The target was an AsnC family transcriptional regulator from Crocinitomicaceae.

Target sequence: MKELDKTDRKIIQILQNNSDLNTKQVAAQLDLTTTPVYERIKRLEREGVIEKYVAKVNAKKLGLNLLIYTHVSLKEHTKEFLANFERQVVSIDAVIECHHVSGEHDYLLKVLVKNMDDYRDFLTERLSKIKNIGNVHSSFVVSEIKKDGIYHN

Starting minibinder sequence: GNGGSLVLTFDLEFDQEDEEEFLKALKKAFRRFLSQVRKFLPPHHLGDEDVQEILKEMLKWADEFLNQ

A model of the two together, with the target as the first chain:
Amino acid sequence: MKELDKTDRKIIQILQNNSDLNTKQVAAQLDLTTTPVYERIKRLEREGVIEKYVAKVNAKKLGLNLLIYTHVSLKEHTKEFLANFERQVVSIDAVIECHHVSGEHDYLLKVLVKNMDDYRDFLTERLSKIKNIGNVHSSFVVSEIKKDGIYHN
Amino acid sequence: GNGGSLVLTFDLEFDQEDEEEFLKALKKAFRRFLSQVRKFLPPHHLGDEDVQEILKEMLKWADEFLNQ
């Protein structure tokens, strides 16, 4: 894999902010011709630096108004119990991220639901059905200060 | 008023053996959560209508759930 140069890094920055731009528009921002920019973009895609293009969706417009970060501690930490928790949690649509973390808890979940009824149902009908959970500690997001999701390098 | 941040936390132990005891634990956890919401709702949230609406919905929901 070729190392990223300054031009590659600028392309990545531009596309992270707006990938609806065509190659000519990207090239214009860099004061370059279209062909070398096209070739760089295709290389970045082929090499997996650009994984995929997706829409960034406004969750409130979908009625998903409640964001919760849930820490989960398991009772026992055998390979089988870890795998079971991970398999079941990835199937829960309300869980949009799950990380195995260090510290006092074992997993950090990013949970997005419509309201408190949905949060209760998540706890009672989904999370509580997973064996081996010891406790949860959840923080409710009152305000999102920064969520642009842009990587700087 | 306590000098800055609204922190709403929820703690629940999942070692209850039956559904009735789990529901009791769940209601206890939400009572503690509701107490936090009430402390931070007025008059310390000036000018942020979105936050106020979220907190009001949480209060309404918790009151209904706890009285069932």

All structures and binding effects described here were computed, and none was measured.

Round 1 tried M58F in the binder's second helix, where methionine rested against the target's Met116 and Phe140. Predicted binding was weaker, and the starting design stayed. The variant could not be placed reliably, but a rigid ring may have fitted less easily than methionine among the neighbors then present.

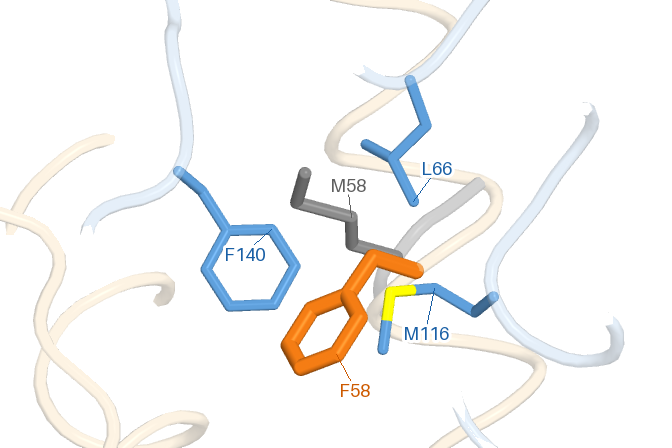
M58F near target Leu66, Met116 and Phe140, with the old side chain gray, the new one orange and target residues blue. Dashes in these pictures mark polar contacts in a single prediction; a bond that most other predictions lack is treated as absent in the text.

Round 2 combined F10D, D11E and D15A. In the binder's strand, Phe10 touched target Leu123 and formed a backbone hydrogen bond with Ser138, while Asp11 hydrogen-bonded to target His137. Binder Asp15 grazed target Lys75 and Gly134. The calculation disfavored the set and gave no dependable pose. Putting a charge into a hydrophobic contact was a plausible cause, though F10D was not tested alone.

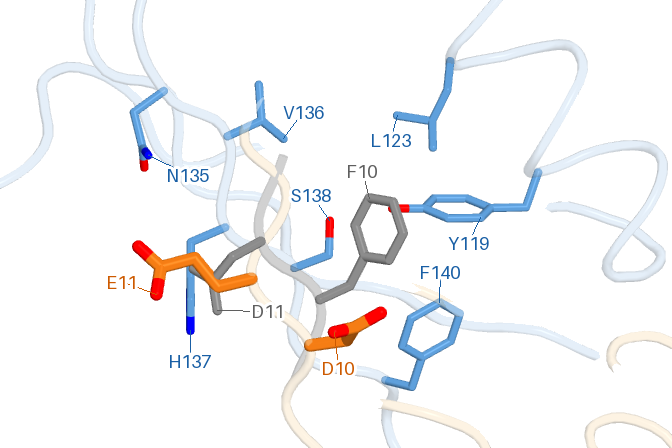
F10D and D11E near target Leu123, His137 and Ser138.

In round 3, I54L altered a second-helix residue that only brushed target Val142. Predicted affinity rose, and this became the best design so far. Leu54 lightly touched target Leu66, Val141 and Val142, and binder Phe14 gained contact with target Asn135. Leucine's different branching may have suited this hydrophobic patch, although such faint contacts explained little.

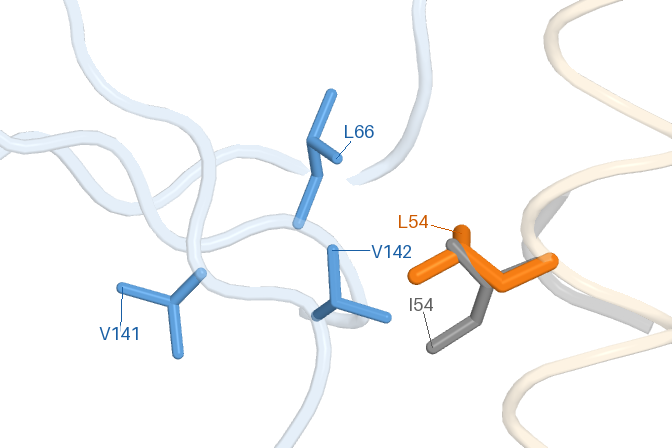
I54L beside target Leu66, Val141 and Val142.

Round 4 brought L12V, E13D, M58L and W61F. Binder Leu12 paired its backbone with target Val136, and Glu13 lay against target Asn135. Binder Met58 touched target Met116 and Phe140, while Trp61 covered target Met116, Asp117 and Arg120, hydrogen-bonding to the aspartate. These substitutions were expected to hurt and were dropped. Val12 kept the pairing, but Asp13 barely reached Asn135, Leu58 lost Phe140 and Phe61 lost the hydrogen bond. Together, the smaller side chains probably left the interface underfilled.

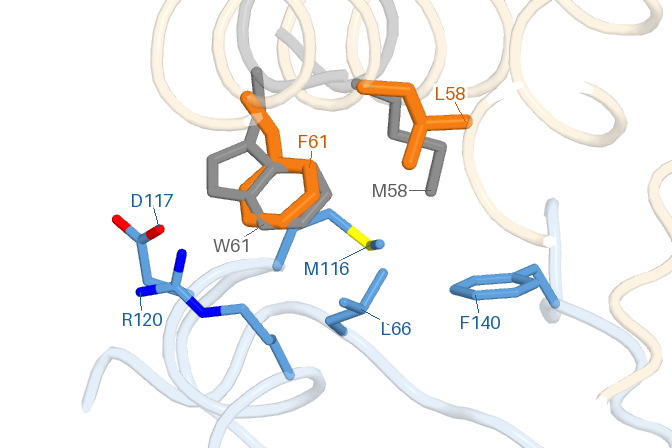
W61F and M58L near target Met116, Asp117, Arg120 and Phe140.

S5L, E13L and L55N followed in round 5. Of the old binder residues, only Glu13 had a steady target partner, Asn135. Predicted affinity fell sharply, and no trustworthy complex emerged. Leucine may have been a poor neighbor for Asn135, or a polar residue at position 55 may have disturbed the binder's own core.

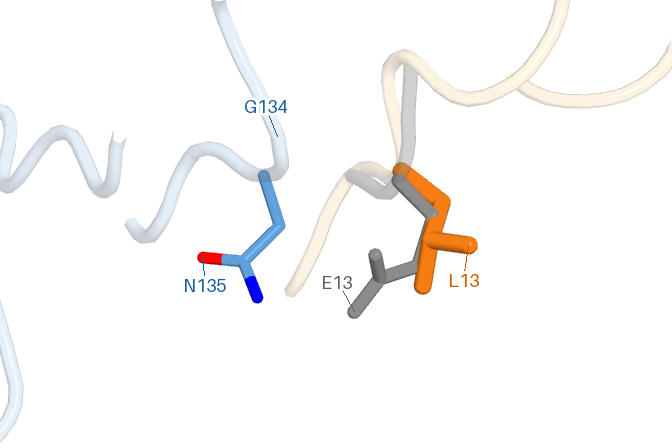
E13L beside target Gly134 and Asn135.

Round 6 tested L12V, E13R and Q16E. Binder Leu12 and Glu13 met target Val136 and Asn135, while Gln16 hydrogen-bonded to the target backbone at Ser128 and Ile130. Predicted binding weakened. Val12 held its backbone bond, but Arg13 only skimmed the surface and Glu16 lost steady contact. Unlike glutamine, a charged glutamate side chain cannot donate a hydrogen bond, which may have contributed.

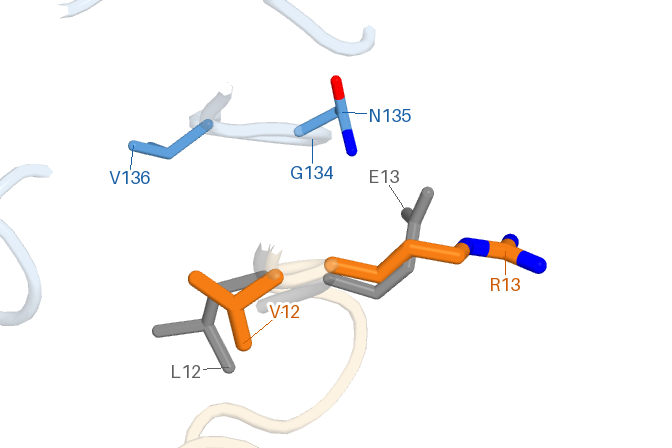
L12V and E13R near target Gly134, Asn135 and Val136.

Round 7 introduced L8M, F22L and L26F. Binder Leu8 shared a backbone bond with target Phe140 and touched Val142. In the binder's first helix, Phe22 rested on target Thr124 and Ser128, and Leu26 grazed target Leu123 and Thr124. The calculation strongly disfavored the variant and left its placement uncertain. Crowding by the new ring at position 26 was one possible reason.

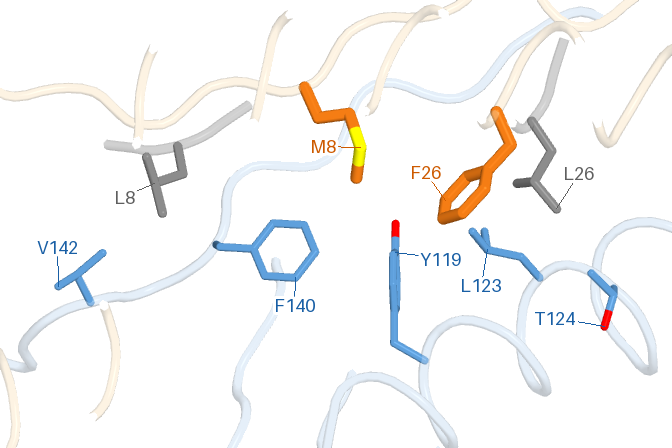
L8M and L26F, overlaid on the earlier design's pose, near target Leu123, Thr124, Phe140 and Val142.

Round 8 made F10L, D15G and F22L. Binder Phe10 contacted target Tyr119, Leu123 and Ser138, Phe22 contacted target Thr124 and Ser128, and Asp15 had no steady partner. Predicted affinity was essentially unchanged, so the set was not kept. Leu10 retained the backbone bond to Ser138, Leu22 retained Thr124, and Gly15 brushed target Lys75. Several packing contacts vanished, suggesting that neither ring was essential.

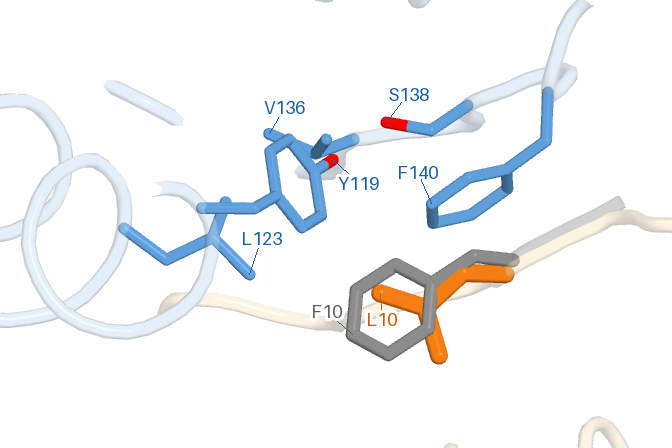
F10L near target Tyr119, Leu123 and Ser138.

In round 9 came T9P, L12F, L26A and L55F. Binder Thr9 leaned on target His137, Leu12 paired with target Val136, Leu26 brushed target Leu123 and Thr124, and Leu55 had no lasting target contact. Predicted binding was far weaker, with no reliable pose to inspect. Proline might have distorted the approach to the strand, while the three size changes might have upset the binder's core.

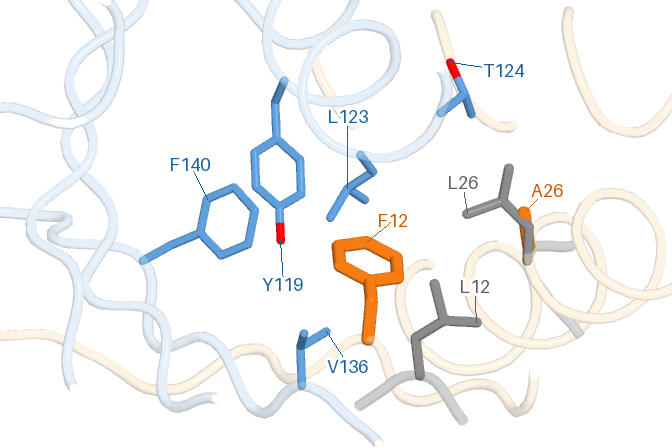
L12F and L26A, overlaid on the earlier design's pose, near target Leu123, Thr124 and Val136.

Round 10 joined F10L and F22L to E13N and F14L. Binder Phe10 and Phe22 had the same partners as in round 8, and Glu13 touched target Asn135. From a binder loop, Phe14 nestled among target Leu127, Ser128, Ile133, Asn135 and Val136, with a backbone bond to Gly134. The calculation favored this set, and all four substitutions were carried forward.

Asn13 hydrogen-bonded to Asn135, Leu14 kept all of the ring's partners except Asn135, and binder Asp15 gained a salt bridge to target Lys75. Leu10 and Leu22 behaved as in round 8, so the predicted gain probably came from Asn13, Leu14 or the retention of Asp15.

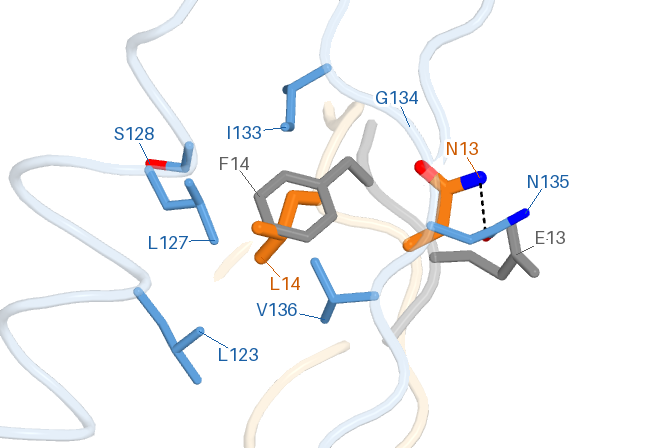
F14L and E13N among target Leu127, Ser128, Ile133, Asn135 and Val136.

Round 11 tried L12V, E64R and F65V. Binder Leu12 paired with and pressed against target Val136, Glu64 had no steady partner, and Phe65 lay on target Arg120. Predicted affinity fell steeply. Val12 preserved its contacts and Arg64 formed a salt bridge with target Asp117, but Val65 no longer reached Arg120. The new charge pair may have been poor compensation for a broad ring lying against arginine.

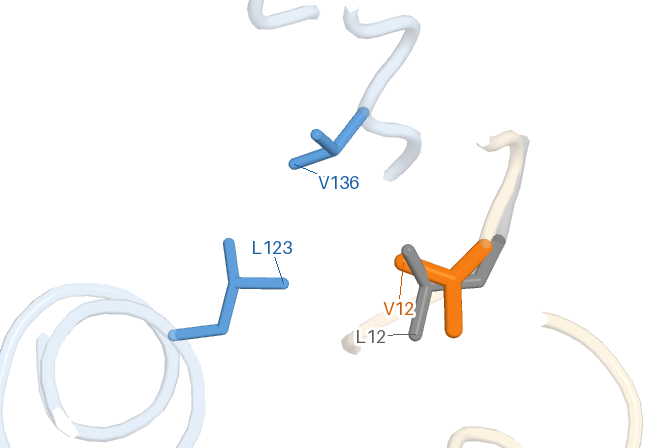
L12V beside target Leu123 and Val136.

N13Y, L14M and D15N made up round 12. They replaced the binder residues that hydrogen-bonded to target Asn135, filled the patch around target Leu127 and Ile133, and bridged to target Lys75. The trio was expected to hurt badly. No convincing pose was found, but losing the amide at position 13 and the charge at 15 could have removed both polar links.

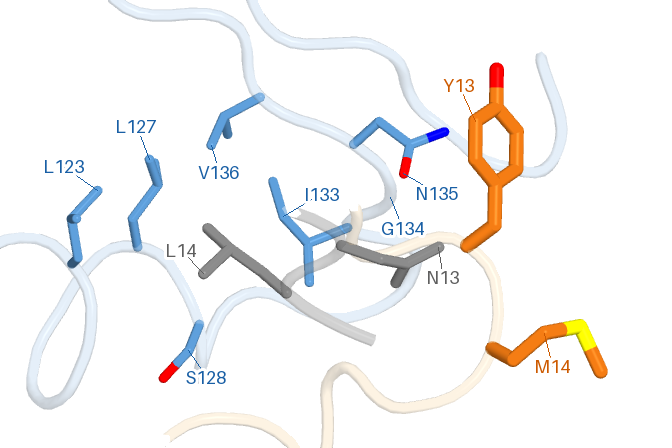
L14M and N13Y, overlaid on the earlier design's pose, near target Leu127, Ile133 and Asn135.

Round 13 made one substitution, L6I, at a binder loop residue touching target Val142. Predicted binding stayed about the same, and leucine was retained. Isoleucine made the same contact, suggesting that either hydrophobic shape served here.

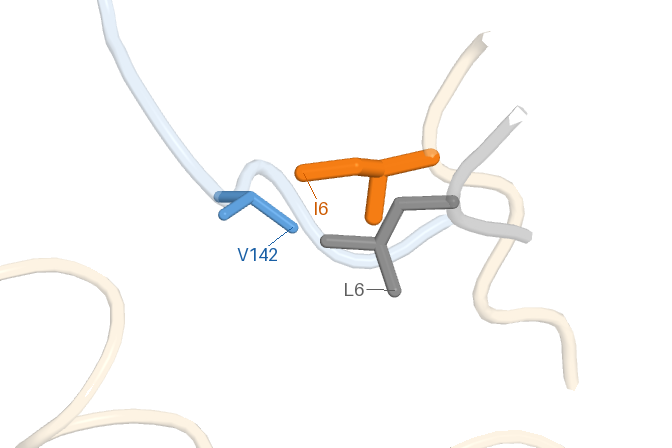
L6I beside target Val142.

Round 14 combined L8I, F40A and W61F. Binder Leu8 had a backbone bond with target Phe140, Phe40 made no steady target contact, and Trp61 still covered target Met116, Asp117 and Arg120. Predicted binding was stronger, making this the best design so far. Phe61 kept the packing without the hydrogen bond to Asp117. Ile8 lost its backbone bond and only skimmed target Ser138 through Phe140, while binder Leu10 gained contact with Phe140. These contacts did not clearly explain the gain, and W61F had also belonged to the disfavored set in round 4.

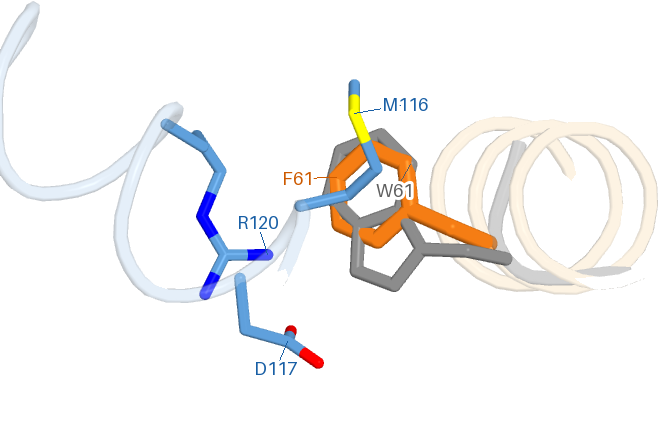
W61F against target Met116, Asp117 and Arg120.

Round 15 tested L12V, M58F and L59E. Binder Leu12 met target Val136, Met58 touched target Met116 and Phe140, and Leu59 had no stable target partner. Predicted affinity rose, and all three were kept. Val12 preserved its contacts, Glu59 stayed clear of the target, and Phe58 added target Leu66 to methionine's partners.

M58F alone had been disfavored in round 1. The intervening I54L and W61F, on neighboring helical turns, may have made room for the ring, although its two companions could also have accounted for the difference.

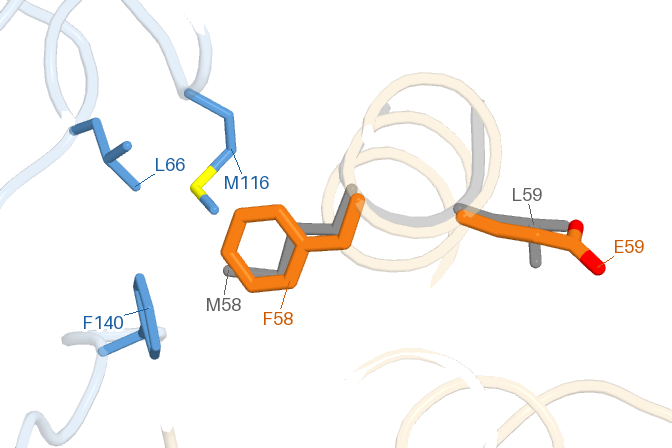
M58F and L59E, shown with target Leu66, Met116 and Phe140.

Round 16 brought L6E, L10V and D15Y. Binder Leu6 touched target Val142, Leu10 met target Ser138 and Phe140, and Asp15 bridged to target Lys75. The calculation disfavored the combination. Val10 kept its partners and added target Tyr119, but Glu6 left Val142, Tyr15 touched Lys75 without a salt bridge, and binder Val12 and Leu22 lost packing. Giving up both a hydrophobic contact and a charge pair probably contributed.

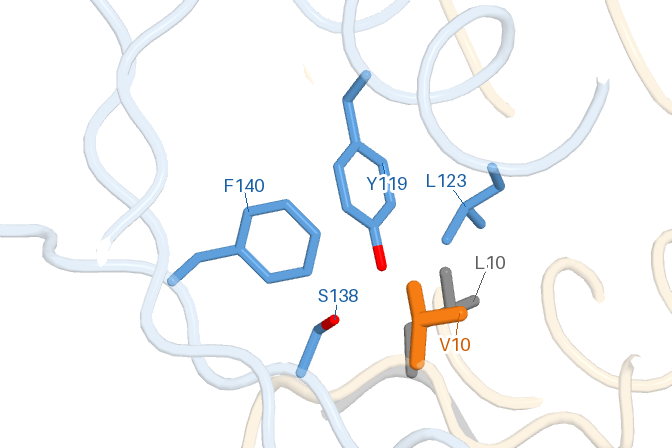
L10V near target Tyr119, Ser138 and Phe140.

In round 17, L14Y replaced the binder leucine seated among target Leu127, Ser128, Ile133 and Val136. Predicted affinity fell. Tyrosine kept those contacts and added a hydrogen bond to the backbone of target Leu123, yet binder Val12, Asn13 and Leu22 each lost a packing contact. The larger side chain seemed to gain its reach at its neighbors' expense.

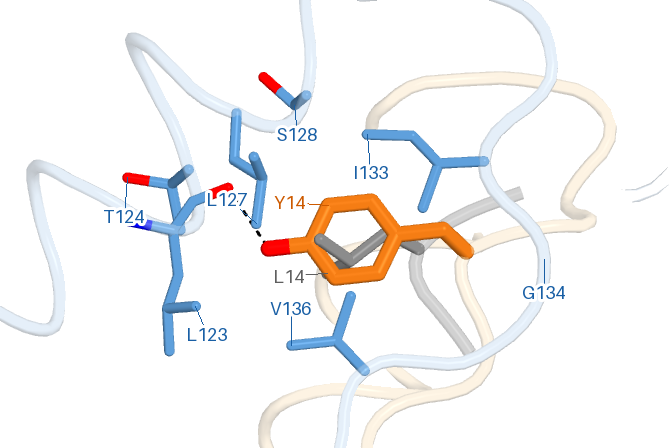
L14Y among target Leu123, Leu127, Ser128, Ile133 and Val136.

Round 18 tried D15E, F33N and F65V. Binder Asp15 paired with target Lys75, Phe33 rested on target Met116 and Phe140, and Phe65 lay on target Arg120. Predicted binding was much weaker, and the variant had no well-defined placement. Removing two aromatic contacts was a likely cause; F65V had also featured in the steep predicted fall of round 11, though it was never tested alone.

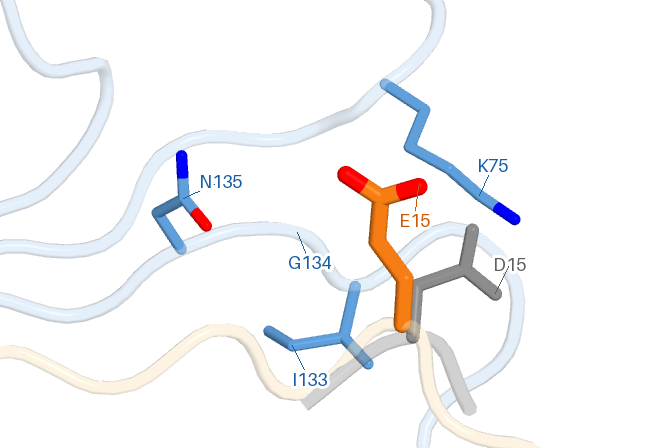
D15E near target Lys75, Ile133, Gly134 and Asn135.

The best design overall came from round 15, with far stronger predicted binding than the start and a confidently modelled interface. It carried L8I, F10L, L12V, E13N, F14L, F22L, F40A, I54L, M58F, L59E and W61F.

Final sequence: GNGGSLVITLDVNLDQEDEEELLKALKKAFRRFLSQVRKALPPHHLGDEDVQELLKEFEKFADEFLNQ

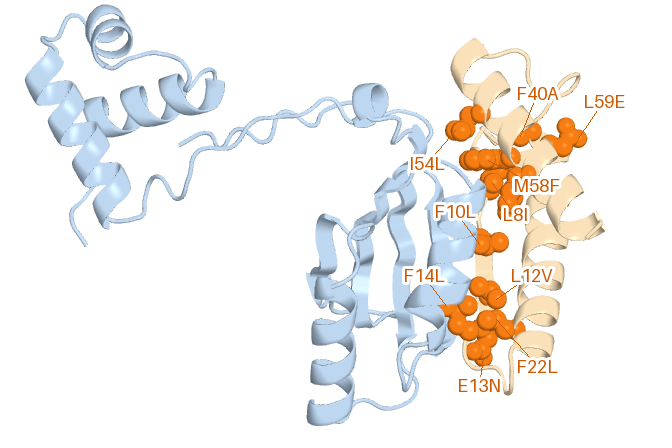
The whole final complex, with the target pale blue, the binder pale orange and side chains that differ from the start as orange spheres.

Against this target, the predictions favored a binder whose backbone at positions 10, 12 and 14 paired with target Ser138, Val136 and Gly134. Moderate hydrophobic side chains served there: leucine, valine and leucine, respectively. Short polar residues alternated with them, with binder Asp11 at target His137, Asn13 at target Asn135 and Asp15 at target Lys75.

Around that strand, the predictions favored hydrophobic cover. Binder Phe30, Phe33, Phe58 and Phe61 gathered on target Met116, with Phe33 and Phe58 also reaching target Phe140, while binder Phe61 and Phe65 lay against target Arg120. Binder Leu6 and Leu54 met target Val142, and Leu22 met target Thr124 and Ser128.

The calculation disfavored tyrosine at binder position 14, along with sets that put a charge at 6 or 10, made 33 polar or shrank 65 to valine. An added hydrogen bond or salt bridge was not enough to raise predicted affinity in the variants that paid for it with several packing contacts at the edges of these patches, and the fit of a large ring appeared to depend on its neighbors.